User: The target is an Actinoplanes antitoxin SocA-like Panacea domain-containing protein: MTTTANSVIKAIESRRPDQTGTRLNLLLFLCQGHFLAGTGAPLFAEPIYATPAGVHIDADPDEPAADMNNRQLGFVGYTLHRYADMTDADLLSLVQVSSAWQLAARAEDDPRIEWAWLTDWFRRPAERHGKPTAEETADFAARRKARTGG

The starting minibinder is: RLSPEEIYEKALELDPKPDEASFSYLKELYEEVEERISESDDEEAEEFSVLAVDIDYLLLDMWDKLNQ

Folding the sequences together gives this model.
């Protein structure tokens, strides 16, 4: 059940028209990471490359957007609820602290982010819930609040 | 019928109790969320689809705890 990067972009734009520009690529990275962590399969097949400004994905804007199923759209919605209100700087920092990005960024000639690296990073408990401190982890309500971004 | 938030609150009550009964009940909540998706208009279906992701992550967490 793999869609295309352009289909995901269209789904994001439809739900949050304010999400434009280079931050779309950061949201694609996050959405792909969570989809890999949750399902074991990629949401889209286009490679993600680490760049100094964040990431690059070669989405084809002329490709017709495919229908996406409820699970795929659920992850788009989850990603928007969690990340869409962060500043560009915070979003970029979140992406670049990941080992997935850092491993790719060291490869000067092919900075492709491997799906296994995304899967491993986003399956960490801290990434599944937005990492609370040890003190915050003891409080069930604090974990829920941090995850909803509310 | 429970709201998405009420279902999520029930799911969160199970997270500190990693046993087979809690895991089974968490799977039942997931199944209920999938049924709500199929019954709902587009707006509600999306709300429940986001909740389904949330419960997927709680299931993964509990699975990890049960196998630690």
């Amino acid at each position: 059940m793999t869609t295309t990067a352009n289909s995901v972009i269209k789904a994001i734009e439809s739900r949050r028209p304010d999400q434009t520009g280079t931050r779309l690529n950061l949201l694609l990275f996050l959405c792909q990471g969570h989809f890999l962590a949750g399902t074991g399969a990629p949401l889209f097949a286009e490679p993600i490359y680490a760049t100094p400004a964040g990431v690059h994905i070669d989405a084809d804007p002329d490709e017709p957007a495919a229908d996406m199923n409820n699970r795929q759209l659920g992850f788009v919605g989850y990603t928007l609820h969690r990340y869409a209100d962060m500043t560009d700087a915070d979003l970029l920092s979140l992406v670049q602290v990941s080992s997935a990005w850092q491993l790719a960024a060291r490869a000067e000639d092919d900075p492709r982010i491997e799906w296994a690296w995304l899967t491993d990073w986003f399956r960490r408990p801290a990434e599944r819930h937005g990492k609370p401190t040890a003190e915050e982890t003891a409080d069930f309500a604090a974990r829920r609040k941090a995850r909803t971004g509310g | 019928r429970l709201s998405p938030e009420e279902i999520y609150e029930k799911a969160l009550e199970l997270d500190p109790k990693p046993d087979e009964a809690s895991f089974s009940y968490l799977k039942e909540l997931y199944e209920e969320v999938e049924e709500r998706i199929s019954e709902s208009d587009d707006e509600e279906a999306e709300e429940f689809s986001v909740l389904a992701v949330d419960i997927d992550y709680l299931l993964l967490d509990m699975w990890d705890k049960l196998n630690q």

How does it sit?

Model: Mainly through its third helix. Binder Val50 and Val53 rest around target Tyr78, and binder Tyr57 hydrogen-bonds to target His34. Binder Glu46 and Asp56 form salt bridges with target Arg15 and Arg71 respectively, while Asp61 and Asp64 pair with target Arg128. All structures and binding effects here are computed, and only experiments could confirm them.

User: What about phenylalanine in place of the binder's Glu46, leucine in place of Tyr57 and serine in place of Asp61?

Model: Predicted affinity is lower. The mutant gives up side chains that bonded to target Arg15, His34, Arg128 and His129, a plausible cost, though its own placement is uncertain.

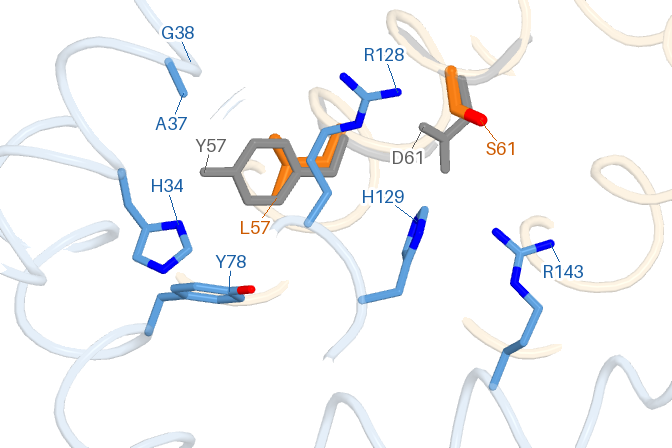
The Leu57 and Ser61 substitutions on the earlier pose near target His34 and Arg128, with old side chains gray, new ones orange and target residues blue. Each close-up shows one of several predicted models, with close polar atoms joined by dashes; the discussion ignores those that don't recur across predictions.

User: And glutamine in place of Glu5, tyrosine in place of Asp15 and glutamine in place of Asp61?

Model: This is predicted to bind worse than the start. New contacts are unresolved, but neutral glutamine cannot keep Asp61's salt bridge to target Arg128.

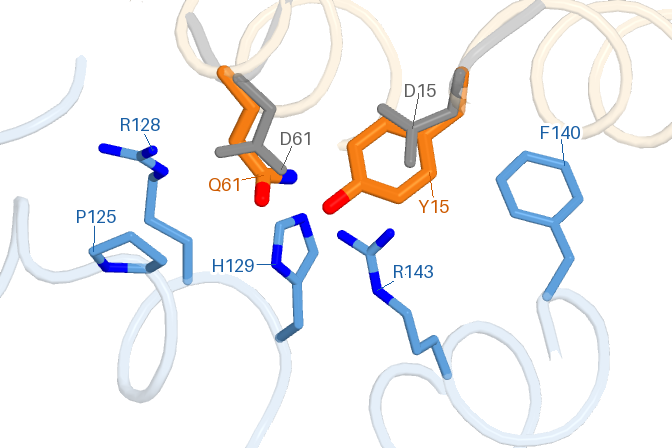
The Gln61 and Tyr15 substitutions overlaid near target Arg128 and Phe140.

User: Glutamine in place of Tyr8, serine in place of Asp15 and tyrosine in place of Asp61?

Model: They are predicted to destabilize the complex. No reliable arrangement emerges; losing Tyr8's contact with target Arg144 or Asp61's charge may contribute.

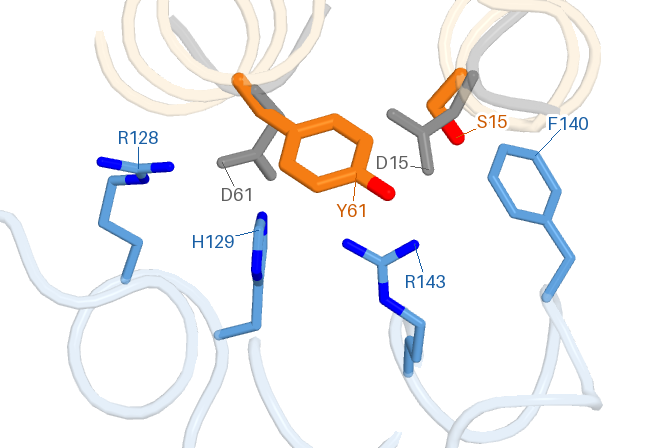
The Tyr61 and Ser15 substitutions overlaid near target Arg128 and His129.

User: Leucine in place of Glu46, glutamate in place of Asp56 and phenylalanine in place of Leu60?

Model: Predicted affinity falls. The mutant loses the acid facing target Arg15 and enlarges side chains beside target Arg71 and Arg128, though how it settles is unclear.

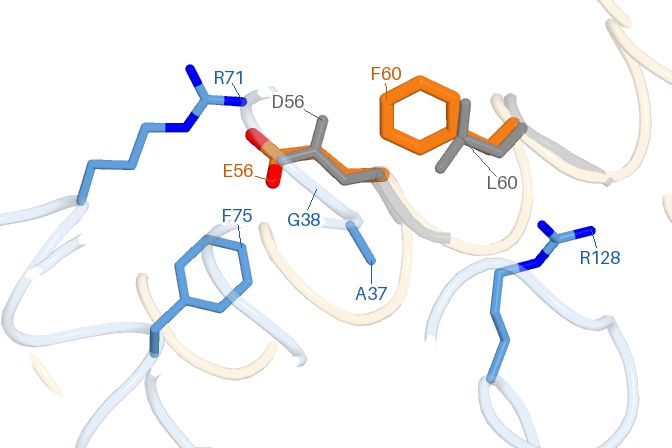
The Phe60 and Glu56 substitutions overlaid near target Arg71 and Arg128.

User: Arginine in place of Tyr8, aspartate in place of Glu9 and asparagine in place of Asp15?

Model: The mutant is predicted to bind worse. Of these, only Tyr8 had a steady contact, with target Arg144. Arginine might be repelled there, but no dependable structure shows it.

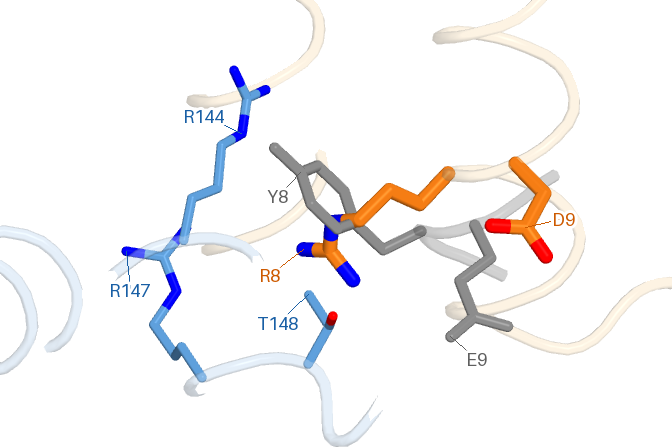
The Arg8 and Asp9 substitutions with target Arg144 and Arg147.

User: Isoleucine in place of Val50, proline in place of Val53 and glutamate in place of Asp54?

Model: Predicted affinity is lower, so the start remains the working design. Val53 lay against target Gly74, Phe75 and Tyr78. Proline may disrupt the binding helix, although the resulting geometry is uncertain.

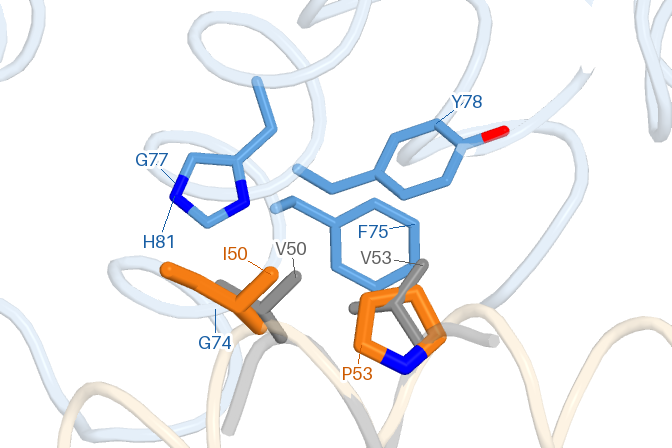
The Ile50 and Pro53 substitutions overlaid near target Phe75 and Tyr78.

User: Isoleucine in place of Val50 with methionine in place of Leu60?

Model: This is predicted to bind far better and becomes the working design. Ile50 keeps target Gly77 and Tyr78 while trading His81 for Gly74. Met60 keeps target Arg128 and adds Gly38. The binder shifts, and its Tyr8 leaves target Arg144. The new nonpolar side chains probably fit better, but neither earns the credit alone.

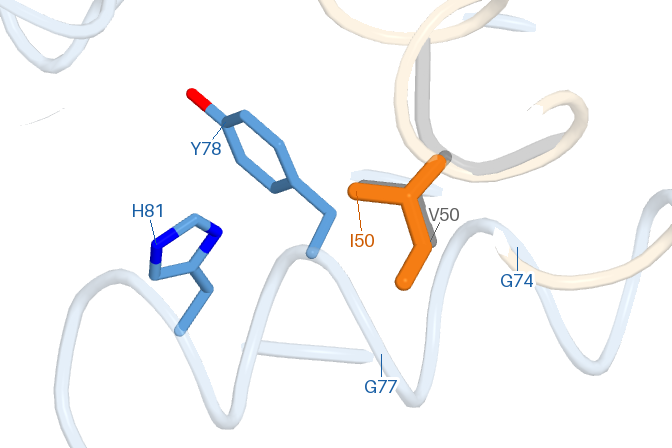
The Ile50 substitution near target Gly74 and Tyr78, with the old binder laid onto the new pose.

User: From there, leucine in place of Glu34 and threonine in place of Asp56?

Model: Predicted affinity is much lower. Glu34 had no steady partner and Asp56 now only grazed target Gly38 and Arg71. With the mutant's position unresolved, contacts do not explain the drop.

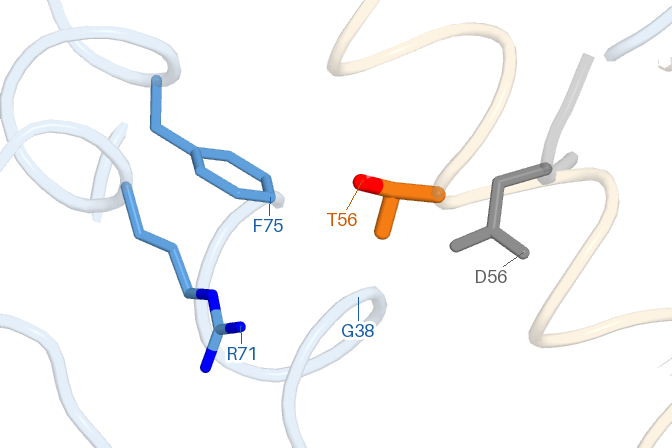
The Thr56 substitution with target Gly38 and Arg71.

User: Arginine in place of Tyr8, alanine in place of Val53 and phenylalanine in place of Asp56?

Model: These are predicted to destabilize the complex greatly. Alanine would cover less of target Phe75 and Tyr78 than valine did, and phenylalanine might crowd the interface, though neither can be placed reliably.

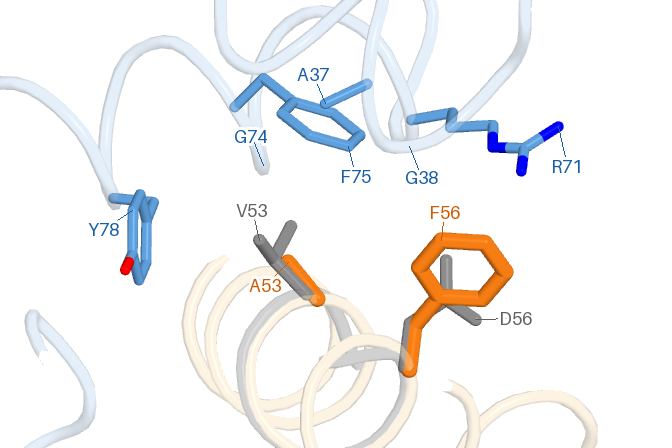
The Ala53 and Phe56 substitutions overlaid near target Phe75 and Tyr78.

User: Asparagine in place of Leu12, asparagine in place of Met60 and methionine in place of Asp61?

Model: The mutant is predicted to bind far worse. Its contacts are uncertain, but target Arg128 probably loses both Met60's nonpolar surface and Asp61's salt bridge.

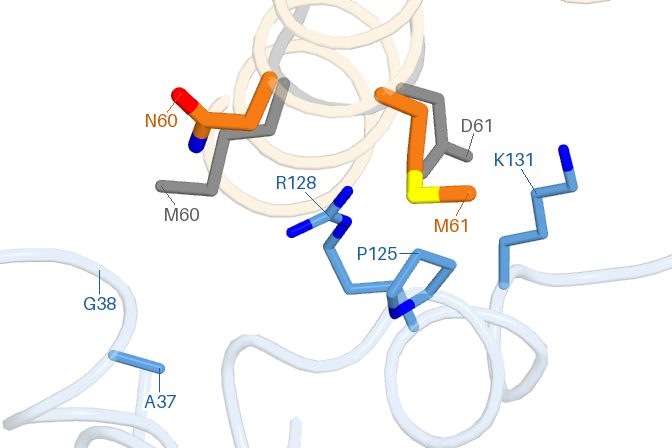
The Asn60 and Met61 substitutions overlaid near target Gly38 and Arg128.

User: Threonine in place of Glu32, glutamine in place of Ser49 and threonine in place of Asp56?

Model: Predicted affinity is higher, and all three carry forward. Ser49 hydrogen-bonded to the backbone of target Asn70; the longer Gln49 bonds to its side chain. Thr56 settles against target Gly38, Met60 gains target Arg123, and position 32 still lacks a steady partner. These contacts may explain the gain. Thr56 also appeared in a much poorer mutant, so accompanying substitutions matter.

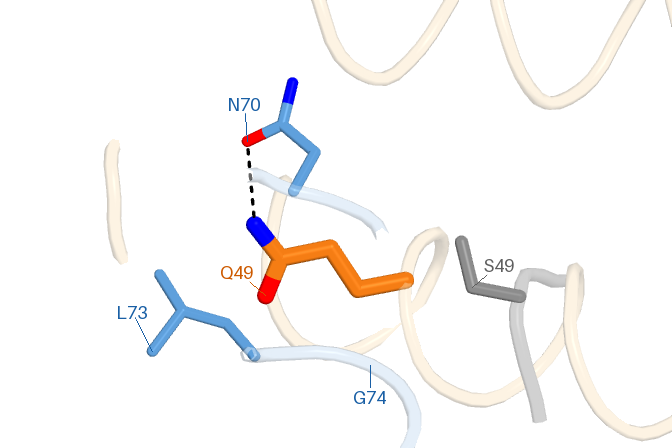
The Gln49 substitution with target Asn70 and Leu73.

User: Glutamate in place of Gln49, with alanine in place of both Ile50 and Val53?

Model: Predicted affinity drops sharply. No clear binding mode emerges, but shrinking both branched side chains likely strips packing from the target's Gly74 to Tyr78 stretch.

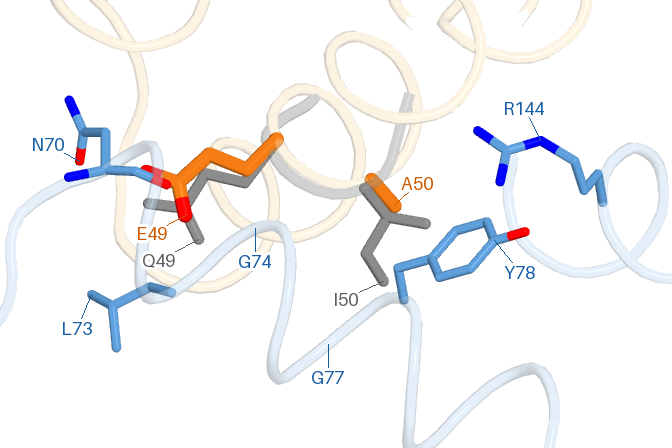
The Ala50 and Glu49 substitutions overlaid near target Asn70 and Tyr78.

User: Lysine in place of Glu5, aspartate in place of Tyr30 and lysine in place of Met60?

Model: This is predicted to bind much worse. Glu5 touched target Lys145, and Met60 lay against target Arg123 and Arg128. Both new lysines could face repulsion, though their positions are uncertain.

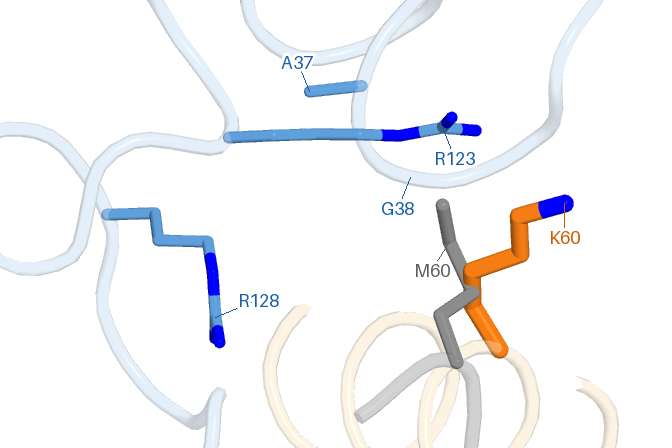
The Lys60 substitution with target Arg123 and Arg128.

User: Methionine in place of Leu2, alanine in place of Ile37 and lysine in place of Glu47?

Model: Together they are predicted to stabilize the complex, and they join the working design. Ala37 touches target Asn70 as isoleucine did, while Met2 and Lys47 make no lasting contact. The binder shifts, its Ser38 hydrogen-bonding to target Asn70 and its Gln49 to target Arg15. The smaller alanine may permit that adjustment.

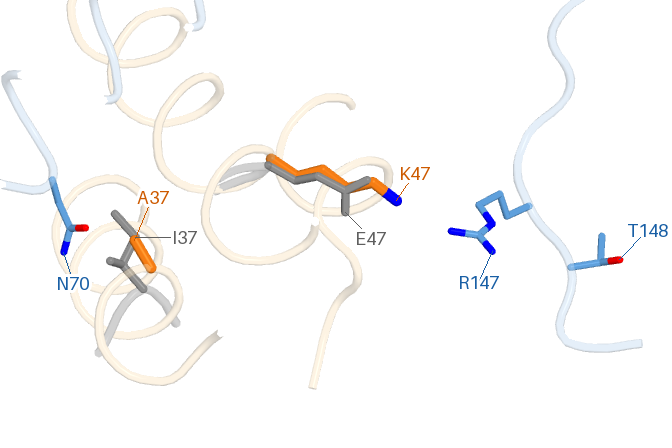
The Lys47 and Ala37 substitutions with target Asn70 and Arg147.

User: Aspartate in place of Lys27, leucine in place of Glu34 and methionine in place of Leu58?

Model: Predicted affinity is about unchanged, so the working design stays. Before and after, position 34 only brushes target Asn70 and the others lack steady contacts.

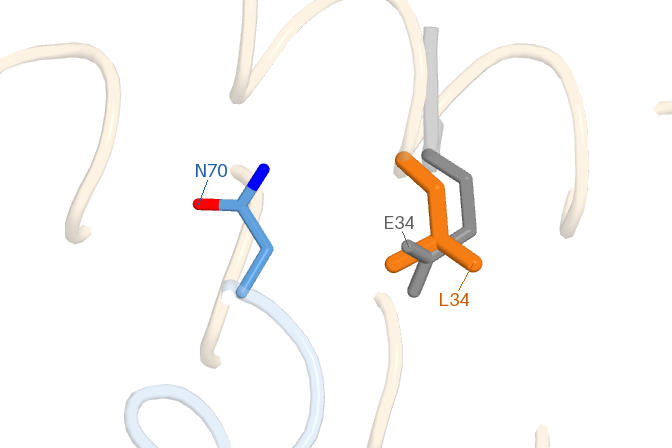
The Leu34 substitution with target Asn70.

User: Arginine in place of Tyr57, asparagine in place of Met60 and alanine in place of Asp64?

Model: The mutant is predicted to bind far worse. Arg57 loses tyrosine's bonds to target His34, bonding instead to target Tyr78 close to the like-charged Arg82. Asn60 trades packing for hydrogen bonds to the target backbone at Ala37 and Gly38, and Ala64 drops a salt bridge to target Arg128. The new bonds apparently cannot compensate.

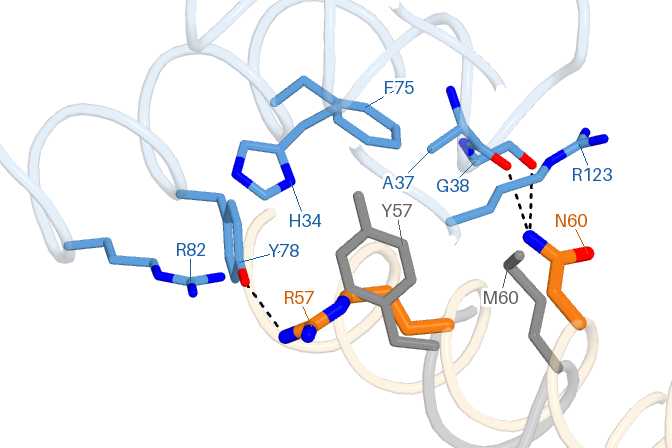
The Arg57 and Asn60 substitutions with target His34, Gly38 and Arg82.

User: Which design comes out best?

Model: The one carrying Met2, Thr32, Ala37, Lys47, Gln49, Ile50, Thr56 and Met60. It has a confidently modelled interface and far higher predicted affinity than the start.

Its sequence is: RMSPEEIYEKALELDPKPDEASFSYLKELYETVEERASESDDEEAEKFQILAVDITYLLMDMWDKLNQ

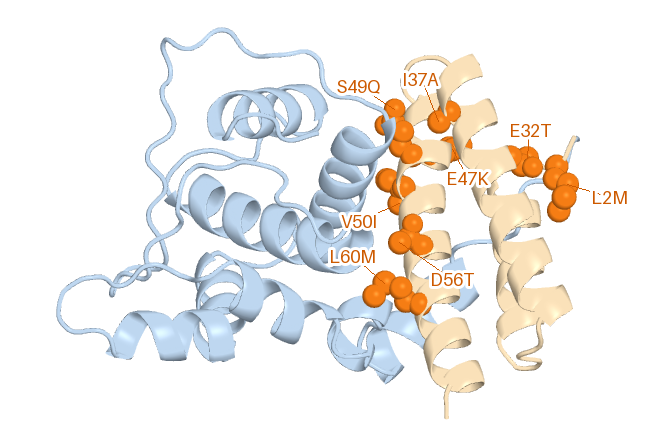
The whole complex, target pale blue and binder pale orange, with substituted side chains as orange spheres.

User: What does this target want from a binder?

Model: The predictions favor a helix with branched nonpolar Ile50 and Val53 against the target's Gly74 to Tyr78 stretch, aromatic Tyr57 bonding to target His34, and flexible, nonpolar Met60 along target Arg123 and Arg128. Around these, they favor acids: Glu46 for target Arg15, and Asp61 and Asp64 for target Arg128. Polar Ser38 and Gln49 engage target Asn70, with small Ala37 alongside, and Thr56 meets target Gly38.

They argue against proline at binder position 53, alanine at 50 and 53, asparagine or lysine at 60, and removing Tyr57 or those acids. Because the substitutions came in groups, each preference remains an inference.